# Side-chain preferences of an antibody Fv modelled against NusA

The target is the probable transcription termination protein NusA from *Halococcus morrhuae*.

Target sequence: MRVTLSDTALRHIALFEDVTGASAVDCLVDDDRVCFLVATGEMSDAIGPDGTTVEQVEERLDKRVSLVENADTAELFVANALAPAVVHNVTISENASTVAYAEVDRADTGVAIGRDGETIETARRLAERQFDIDDIELA

Starting Fv, with heavy (HC) and light (LC) chains each numbered sequentially: VH: EVQLVQSGAEVKKPGSSVKVSCKASGYTFSRYNIGWVRQAPGQGLEWMGTIFPSLGRTHYAQKFQGRVTITADESTTTAYMELSGLTSDDTAVYYCAREIYGSGFDYWGQGTTVTVSS VL: EIVLTQSPDFQSVTPKEKVTITCRASQSIGHYLHWYQQKPDQPPKLLIKWADRSISGVPSRFSGSGSGTDFTLTINGLEAEDAGTYYCQQSYETPDTFGPGTKVDIK

Predicted starting complex, target first:
């Protein structure tokens, strides 16, 4: 099922694509932050040298920006959404609900959760929107 | 080359309707929105509404809500703007223009003069 | 809705001089501000998008700056063909709105 983009998300994607030259396939908009789901292989363009391009996007939106690289499979997608945490494996369980179990390097559990849980919550929202995954659990 | 070609000038009586067409060419129609902007004689630019052909979504300025209908036909790459209940205050040049939503209107039609007189 | 104001309403300027036009928004709009030029009996032409980004085919003498609520269009070295009316337009939120325009004449 294709995702629905709000008017605000569409306006932000237009700015993002113009500034970075990269494509965004989804956009999560919150009061103080925005997350772009970047087309596969385009993260370097989105980030730019020393993060200067994504910093320009942040300046123009006047919001914090995070980037997640898109993937064709649910497993790789979940791993990408938890970056830069090292993910060793992802297993999808489809019982009463669909849950992704991400085996994150022990040193990177805090990175995978992120400040105030922002990284794991963003990962959950994107995984639900793109792959109908109900939850992500760190193993 | 990108072109937006509008229908010809119209003279209308008060209370009637006008429908202006905007034929787009030279680009992938579904990638861009079509906005309608009018300009009364000696006045500034006034946004009326925008259609998103790929989303089937249309936004209207509150001032025109209920009087304006904006549509698009993807098979003919043509957008339409219909304004009903015309008064002399609707005498203006009507432009169509394209944008990626929020990016600015980068190409404009030649304009269609609509004159409303009794 | 977001109201844009422009200053000045009108300028008469000697060729080769610098023209500065300001646009002020009633609330912060980030960089969602665009500039247009309109010559008599012509449709508007996009000059600058997102406050300061150039458009292919627009002379380099046109530049934009600003963010938030205060924006400036600068013509550095006015030429005769630059006479016309200049409009700002915001795309931060619906309804999209235009400034009232600034007319620039050649002295």

Every structure and binding effect described here is predicted by computation, and none has been measured.

## Round 1: HC I100W and LC R53D

HC Ile100, in CDR-H3, grazes target Ala14. LC Arg53, in CDR-L2, forms a salt bridge with target Asp18 but lies against the like-charged Arg60. With HC I100W and LC R53D swapped in, predicted binding ends up much like that of the start, which remains the working design.

HC Trp100 still only grazes Ala14, while LC Asp53 pairs with Arg60 and sits near Asp18. One charge conflict probably replaces another.

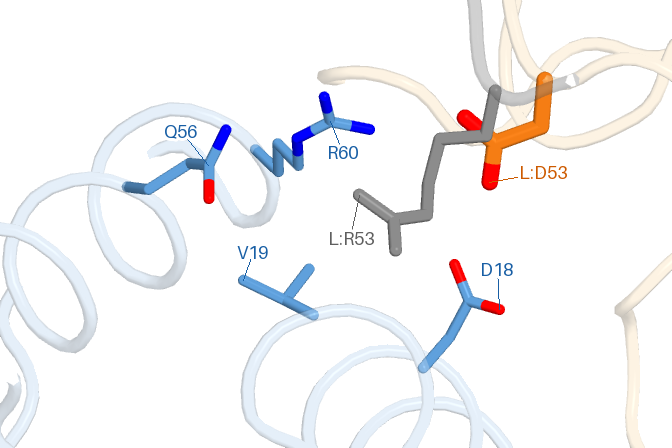
LC R53D beside target Asp18, Val19, Gln56 and Arg60, with the old side chain gray, the new orange and target residues blue. Each close-up shows one of several predicted models, with close polar atoms joined by dashes; only those that persist from model to model count as bonds in the text.

## Round 2: HC I100F and LC T94E

HC I100F again replaces the isoleucine near target Ala14, and LC T94E replaces a CDR-L3 threonine hydrogen-bonded to target Arg11. Predicted binding is down against the working design.

HC Phe100 packs against Ala14, and LC Glu94 forms a salt bridge with Arg11 but approaches target Asp7. Repulsion there may outweigh the gains, although the edits are not separated.

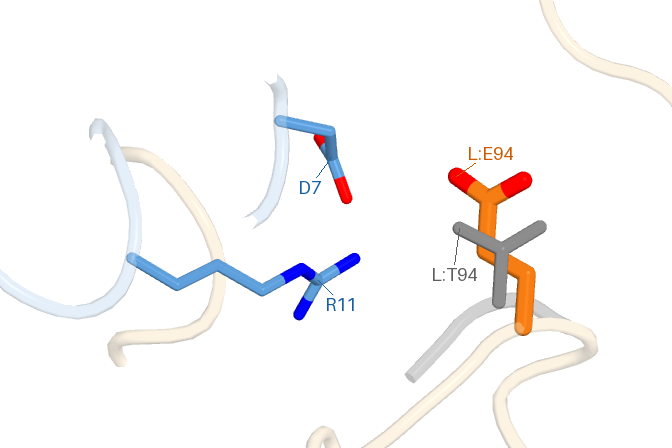
LC T94E with target Asp7 and Arg11.

## Round 3: HC H59R and HC Y101Q

HC His59, in CDR-H2, brushes target Asp7. HC Tyr101, in CDR-H3, rests on Asp7, Leu10 and Arg11, hydrogen-bonding to the last. Together, H59R and Y101Q leave the modelled hold looser.

HC Arg59 gains a salt bridge to Asp7, while HC Gln101 keeps only the packing against Leu10 and Arg11. The new charge pair may not repay the loss of the tyrosine.

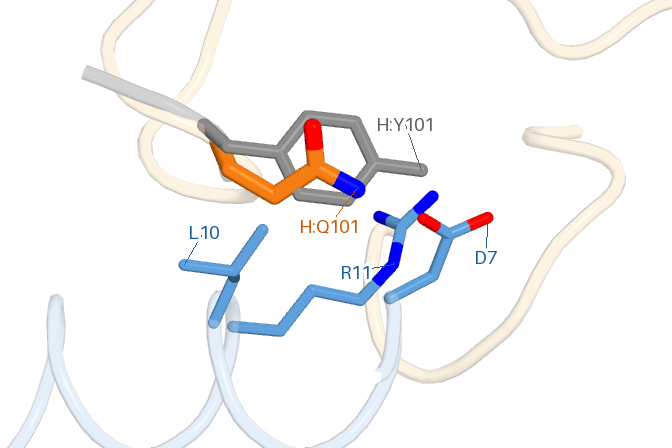
HC Y101Q with target Asp7, Leu10 and Arg11.

## Round 4: HC T50Y and HC I100Y

HC Thr50, in CDR-H2, has no stable target contact, and HC Ile100 just reaches target Ala14. Swapping in T50Y and I100Y gives a stronger predicted binder, which becomes the working design.

HC Tyr50 hydrogen-bonds to target Asp7, and HC Tyr100 packs against Ala14. The longer side chains appear to span gaps, though neither can be credited alone.

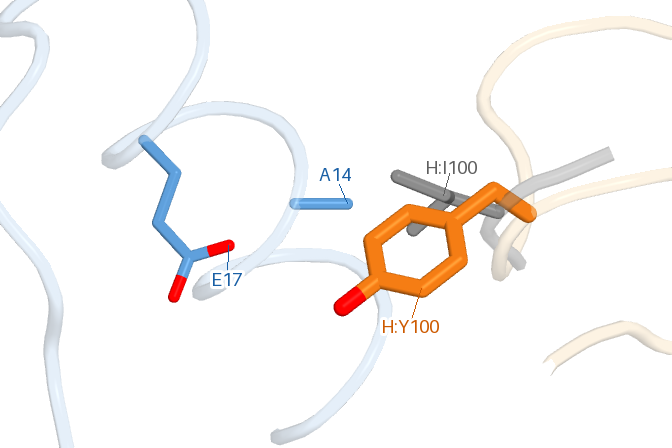
HC I100Y with target Ala14 and Glu17.

## Round 5: LC W50D

LC W50D replaces a CDR-L2 tryptophan that covers target Ala14, Leu15 and Asp18 and makes a backbone hydrogen bond to Arg60. Computed binding falls, so the edit is dropped.

LC Asp50 forms a salt bridge with Arg60 but lies near Asp18 and no longer covers Ala14 or Leu15. Lost nonpolar packing and charge repulsion are the likely costs.

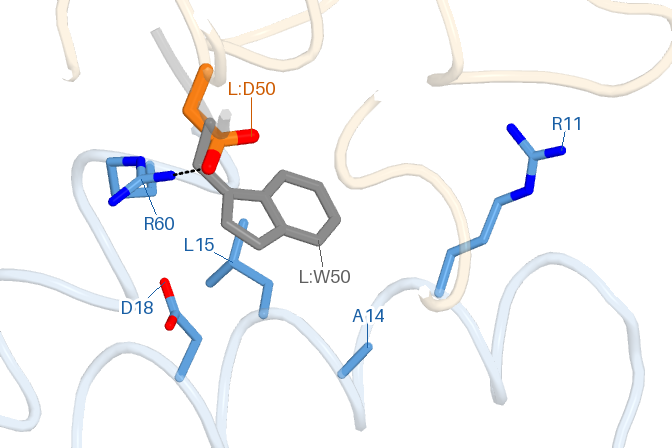
LC W50D with target Arg11, Ala14, Leu15, Asp18 and Arg60.

## Round 6: HC Y50T and HC Y100E

HC Tyr50 hydrogen-bonds to target Asp7, and HC Tyr100 rests on Ala14. Y50T with Y100E leaves the predicted hold far looser than the working design's.

The complex cannot be modelled reliably, so its contacts are unknown. A carboxylate may be poorly suited to nonpolar Ala14 and its acidic neighbours, but the two edits remain confounded.

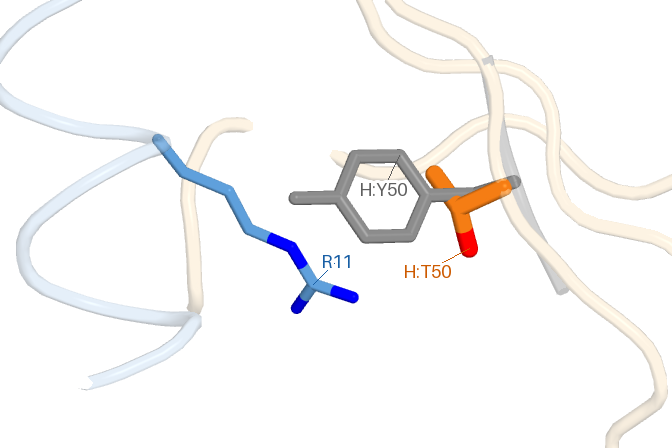
HC Y50T with target Arg11, the old binder overlaid on the new pose.

## Round 7: LC S91Y

LC Ser91, in CDR-L3, hydrogen-bonds through its backbone to target Arg11. With S91Y swapped in, the Fv ends up a far weaker predicted binder.

No dependable pose emerges to explain this. Possibly a bulky ring does not fit where the loops gather around Arg11.

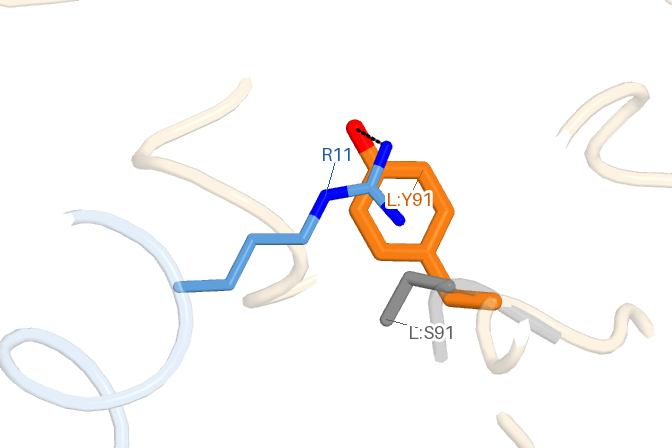
LC S91Y with target Arg11.

## Round 8: LC W50Y

LC W50Y changes the tryptophan lying over target Ala14, Leu15 and Asp18. Predicted binding is up, and the edit is carried forward.

LC Tyr50 gives up Ala14 but retains Leu15, Asp18 and the backbone bond to target Arg60, while LC Tyr32 gains a hydrogen bond to the backbone of target Arg11. A smaller ring may preserve the packing that aspartate loses while letting its neighbours settle.

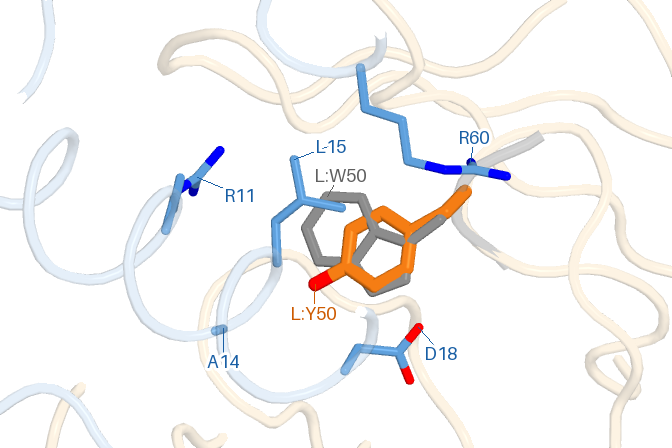
LC W50Y with target Arg11, Ala14, Leu15, Asp18 and Arg60.

## Round 9: HC F52I

HC Phe52, in CDR-H2, makes no lasting contact with the target. F52I leaves the computed hold tighter and joins the working design.

HC Ile52 only skims target Asp7 and Leu10. The branched side chain may fit more easily, but such light contacts do not explain the gain.

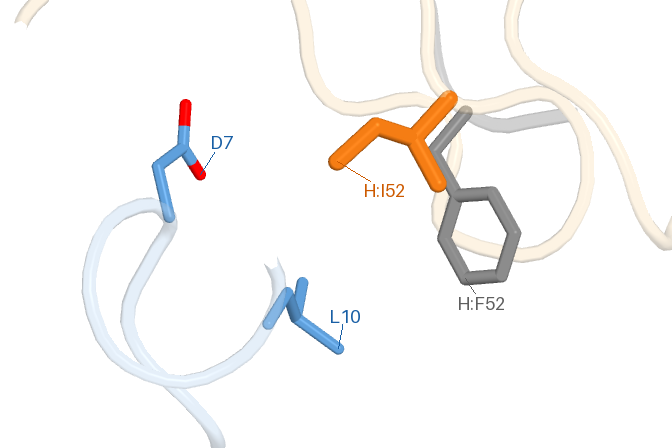
HC F52I with target Asp7 and Leu10.

## Round 10: LC S28Q

LC Ser28, in CDR-L1, lightly touches Asp62 in a target loop. With S28Q swapped in, the Fv is predicted to bind much like the working design, which is retained.

LC Gln28 finds no steady partner, so little seems to be gained or lost.

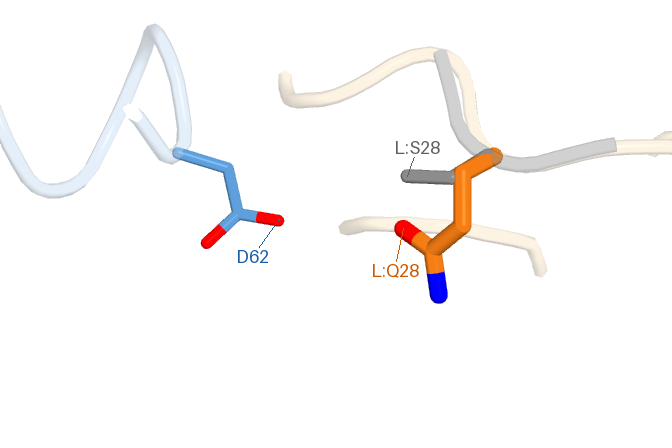
LC S28Q with target Asp62.

## Round 11: LC S28R

LC S28R replaces the same serine at the edge of target Asp62. Modelled binding rises, and the edit is kept.

LC Arg28 forms a salt bridge with Asp62. The likely benefit is a definite polar contact, which neither serine nor glutamine supplies.

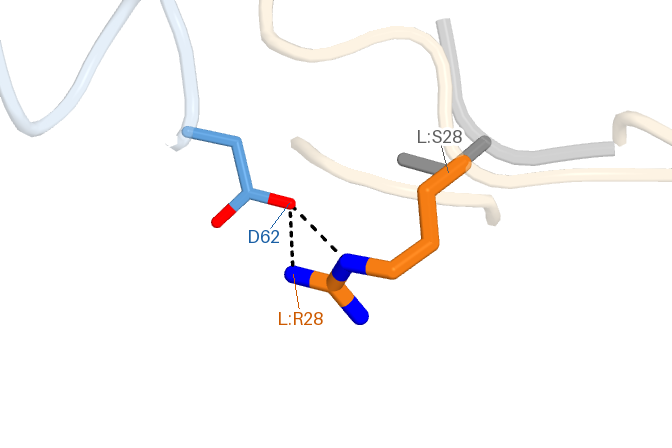
LC S28R with target Asp62.

## Round 12: LC Y32D

LC Tyr32, in CDR-L1, nestles among target Arg11, His12, Leu15 and Leu61, hydrogen-bonding to Arg11 and His12. Y32D loosens the predicted hold relative to the working design.

LC Asp32 has no stable target contact, and HC Glu99 and HC Tyr101 lose their contacts with Arg11. A short, charged side chain presumably cannot fill this partly hydrophobic site.

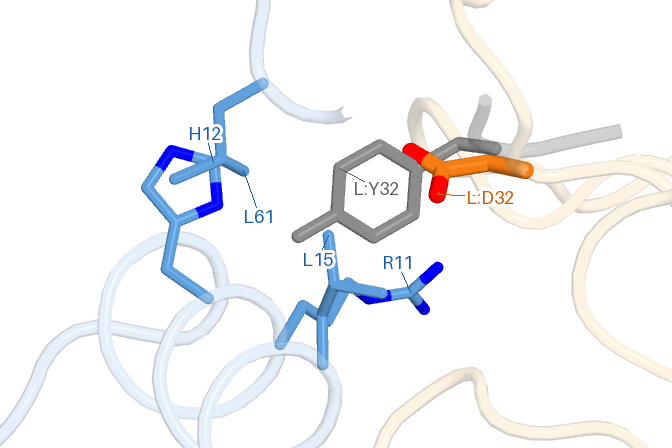
LC Y32D with target Arg11, His12, Leu15 and Leu61.

## Round 13: LC H31W and LC R53E

LC His31, in CDR-L1, lies against target Arg60, their backbones hydrogen-bonded. LC Arg53 pairs with target Asp18, close to Arg60. Swapping in H31W and R53E gives about the same predicted binding, and neither is kept.

LC Trp31 adds packing against target Glu59, while LC Glu53 puts a like charge beside Asp18. The effects may cancel.

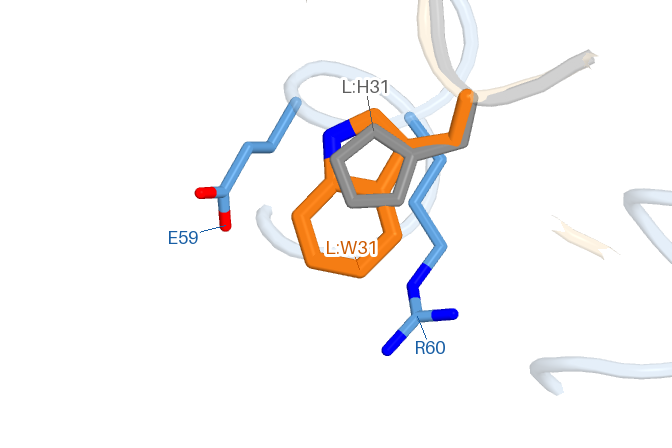
LC H31W with target Glu59 and Arg60.

## Round 14: LC H31S and LC R53Q

LC H31S and LC R53Q alter the same histidine on target Arg60 and arginine on target Asp18. Predicted binding is slightly up, and both enter the working design.

LC Ser31 preserves the packing and backbone bond with Arg60, and LC Gln53 hydrogen-bonds to Asp18. A neutral amide plausibly suits a position between opposite charges, although its contribution is not isolated.

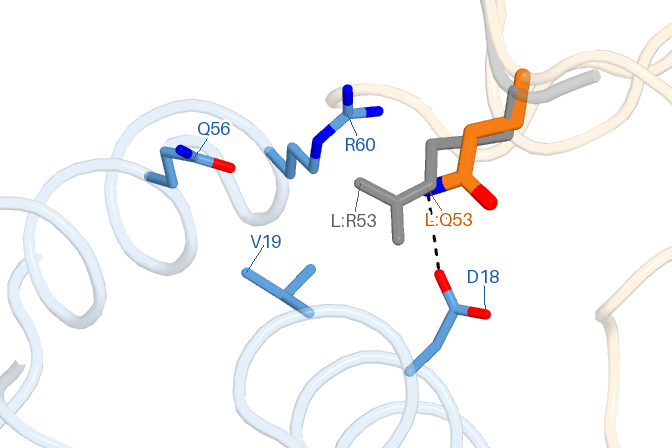
LC R53Q with target Asp18, Val19, Gln56 and Arg60.

## Round 15: LC R28N

LC Arg28 forms a salt bridge with target Asp62. R28N leaves the expected hold about as it was, and arginine stays.

LC Asn28 hydrogen-bonds to Asp62, suggesting that engaging this carboxylate matters more than carrying a positive charge.

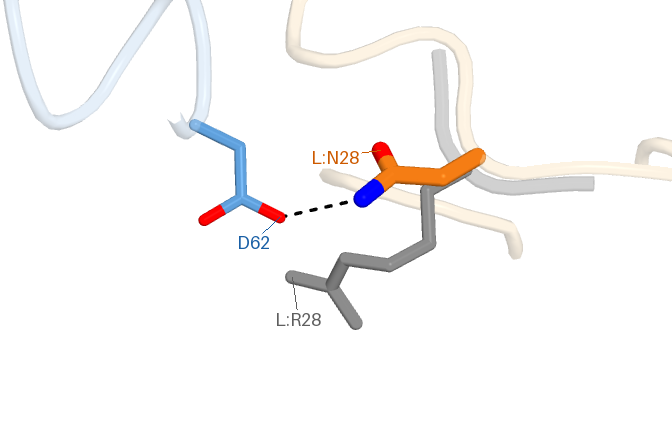
LC R28N with target Asp62.

## Round 16: LC D96W

LC Asp96, in CDR-L3, makes a salt bridge to target Arg11. With D96W swapped in, the Fv ends up a slightly weaker predicted binder.

LC Trp96 packs against Arg11, and the backbone of LC Tyr92 gains a hydrogen bond to it. These contacts may partly compensate for the lost charge pair.

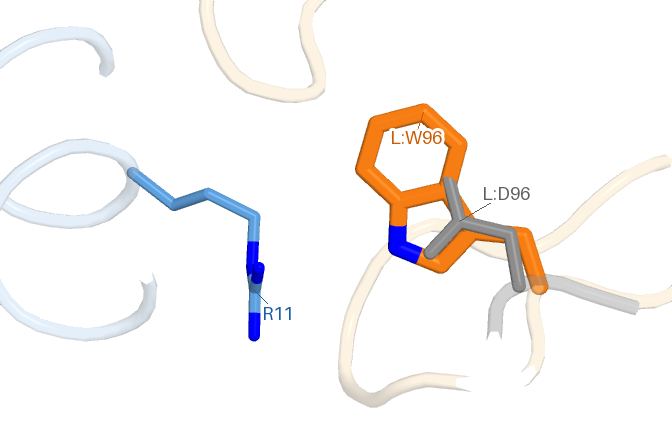
LC D96W with target Arg11.

## Round 17: HC H59T and HC Y101E

HC H59T replaces a histidine that now packs against and hydrogen-bonds to target Asp7, and HC Y101E replaces the ring on target Leu10 and Arg11. Computed binding is down against the working design.

HC Thr59 keeps the hydrogen bond, and HC Glu101 contacts Leu10, Arg11 and Ala14, but LC Lys49 and LC Tyr50 lose contacts with target Asp18. Glutamate, like glutamine, may be a poor substitute for the ring, though both come with an edit at HC position 59.

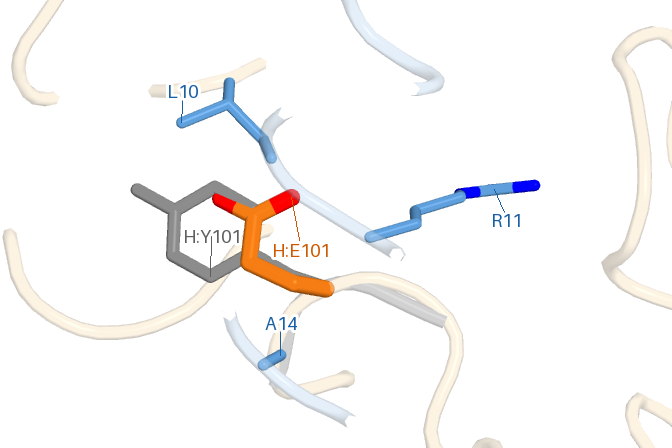
HC Y101E with target Leu10, Arg11 and Ala14.

## What the target asks of a binder

The best design in the series is that of round 14, carrying HC T50Y, F52I and I100Y with LC S28R, H31S, W50Y and R53Q. It is predicted to bind far better than the start, through a confidently modelled interface.

Its sequence: VH: EVQLVQSGAEVKKPGSSVKVSCKASGYTFSRYNIGWVRQAPGQGLEWMGYIIPSLGRTHYAQKFQGRVTITADESTTTAYMELSGLTSDDTAVYYCAREYYGSGFDYWGQGTTVTVSS VL: EIVLTQSPDFQSVTPKEKVTITCRASQRIGSYLHWYQQKPDQPPKLLIKYADQSISGVPSRFSGSGSGTDFTLTINGLEAEDAGTYYCQQSYETPDTFGPGTKVDIK

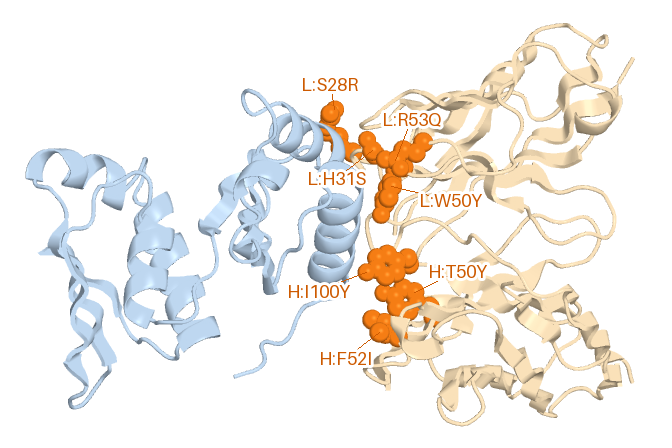
The final complex, with the target pale blue, the binder pale orange and side chains that differ from the start as orange spheres.

The predictions favor aromatic cover along the target helix from Asp7 to Asp18. The clearest cases are LC Tyr32 and LC Tyr50 around target Leu15. Paired edits also support HC Tyr50 at Asp7, HC Tyr100 at Ala14 and HC Tyr101 at Leu10 and Arg11. HC position 52, however, does better with isoleucine than phenylalanine.

Around these rings, the favored design gives the target's charges polar partners. Arg11 pairs with HC Glu99 and LC Asp96, Asp7 with HC Arg57, Asp18 with LC Lys49, and Arg60 with LC Asp52. Target Asp62 is served by arginine or asparagine at LC position 28, and neutral glutamine appears to suit LC position 53.

The predictions disfavor a bulky ring in place of LC Ser91 and acidic replacements for the interface aromatics. They also give little support to a new salt bridge that sacrifices packing or brings like charges together.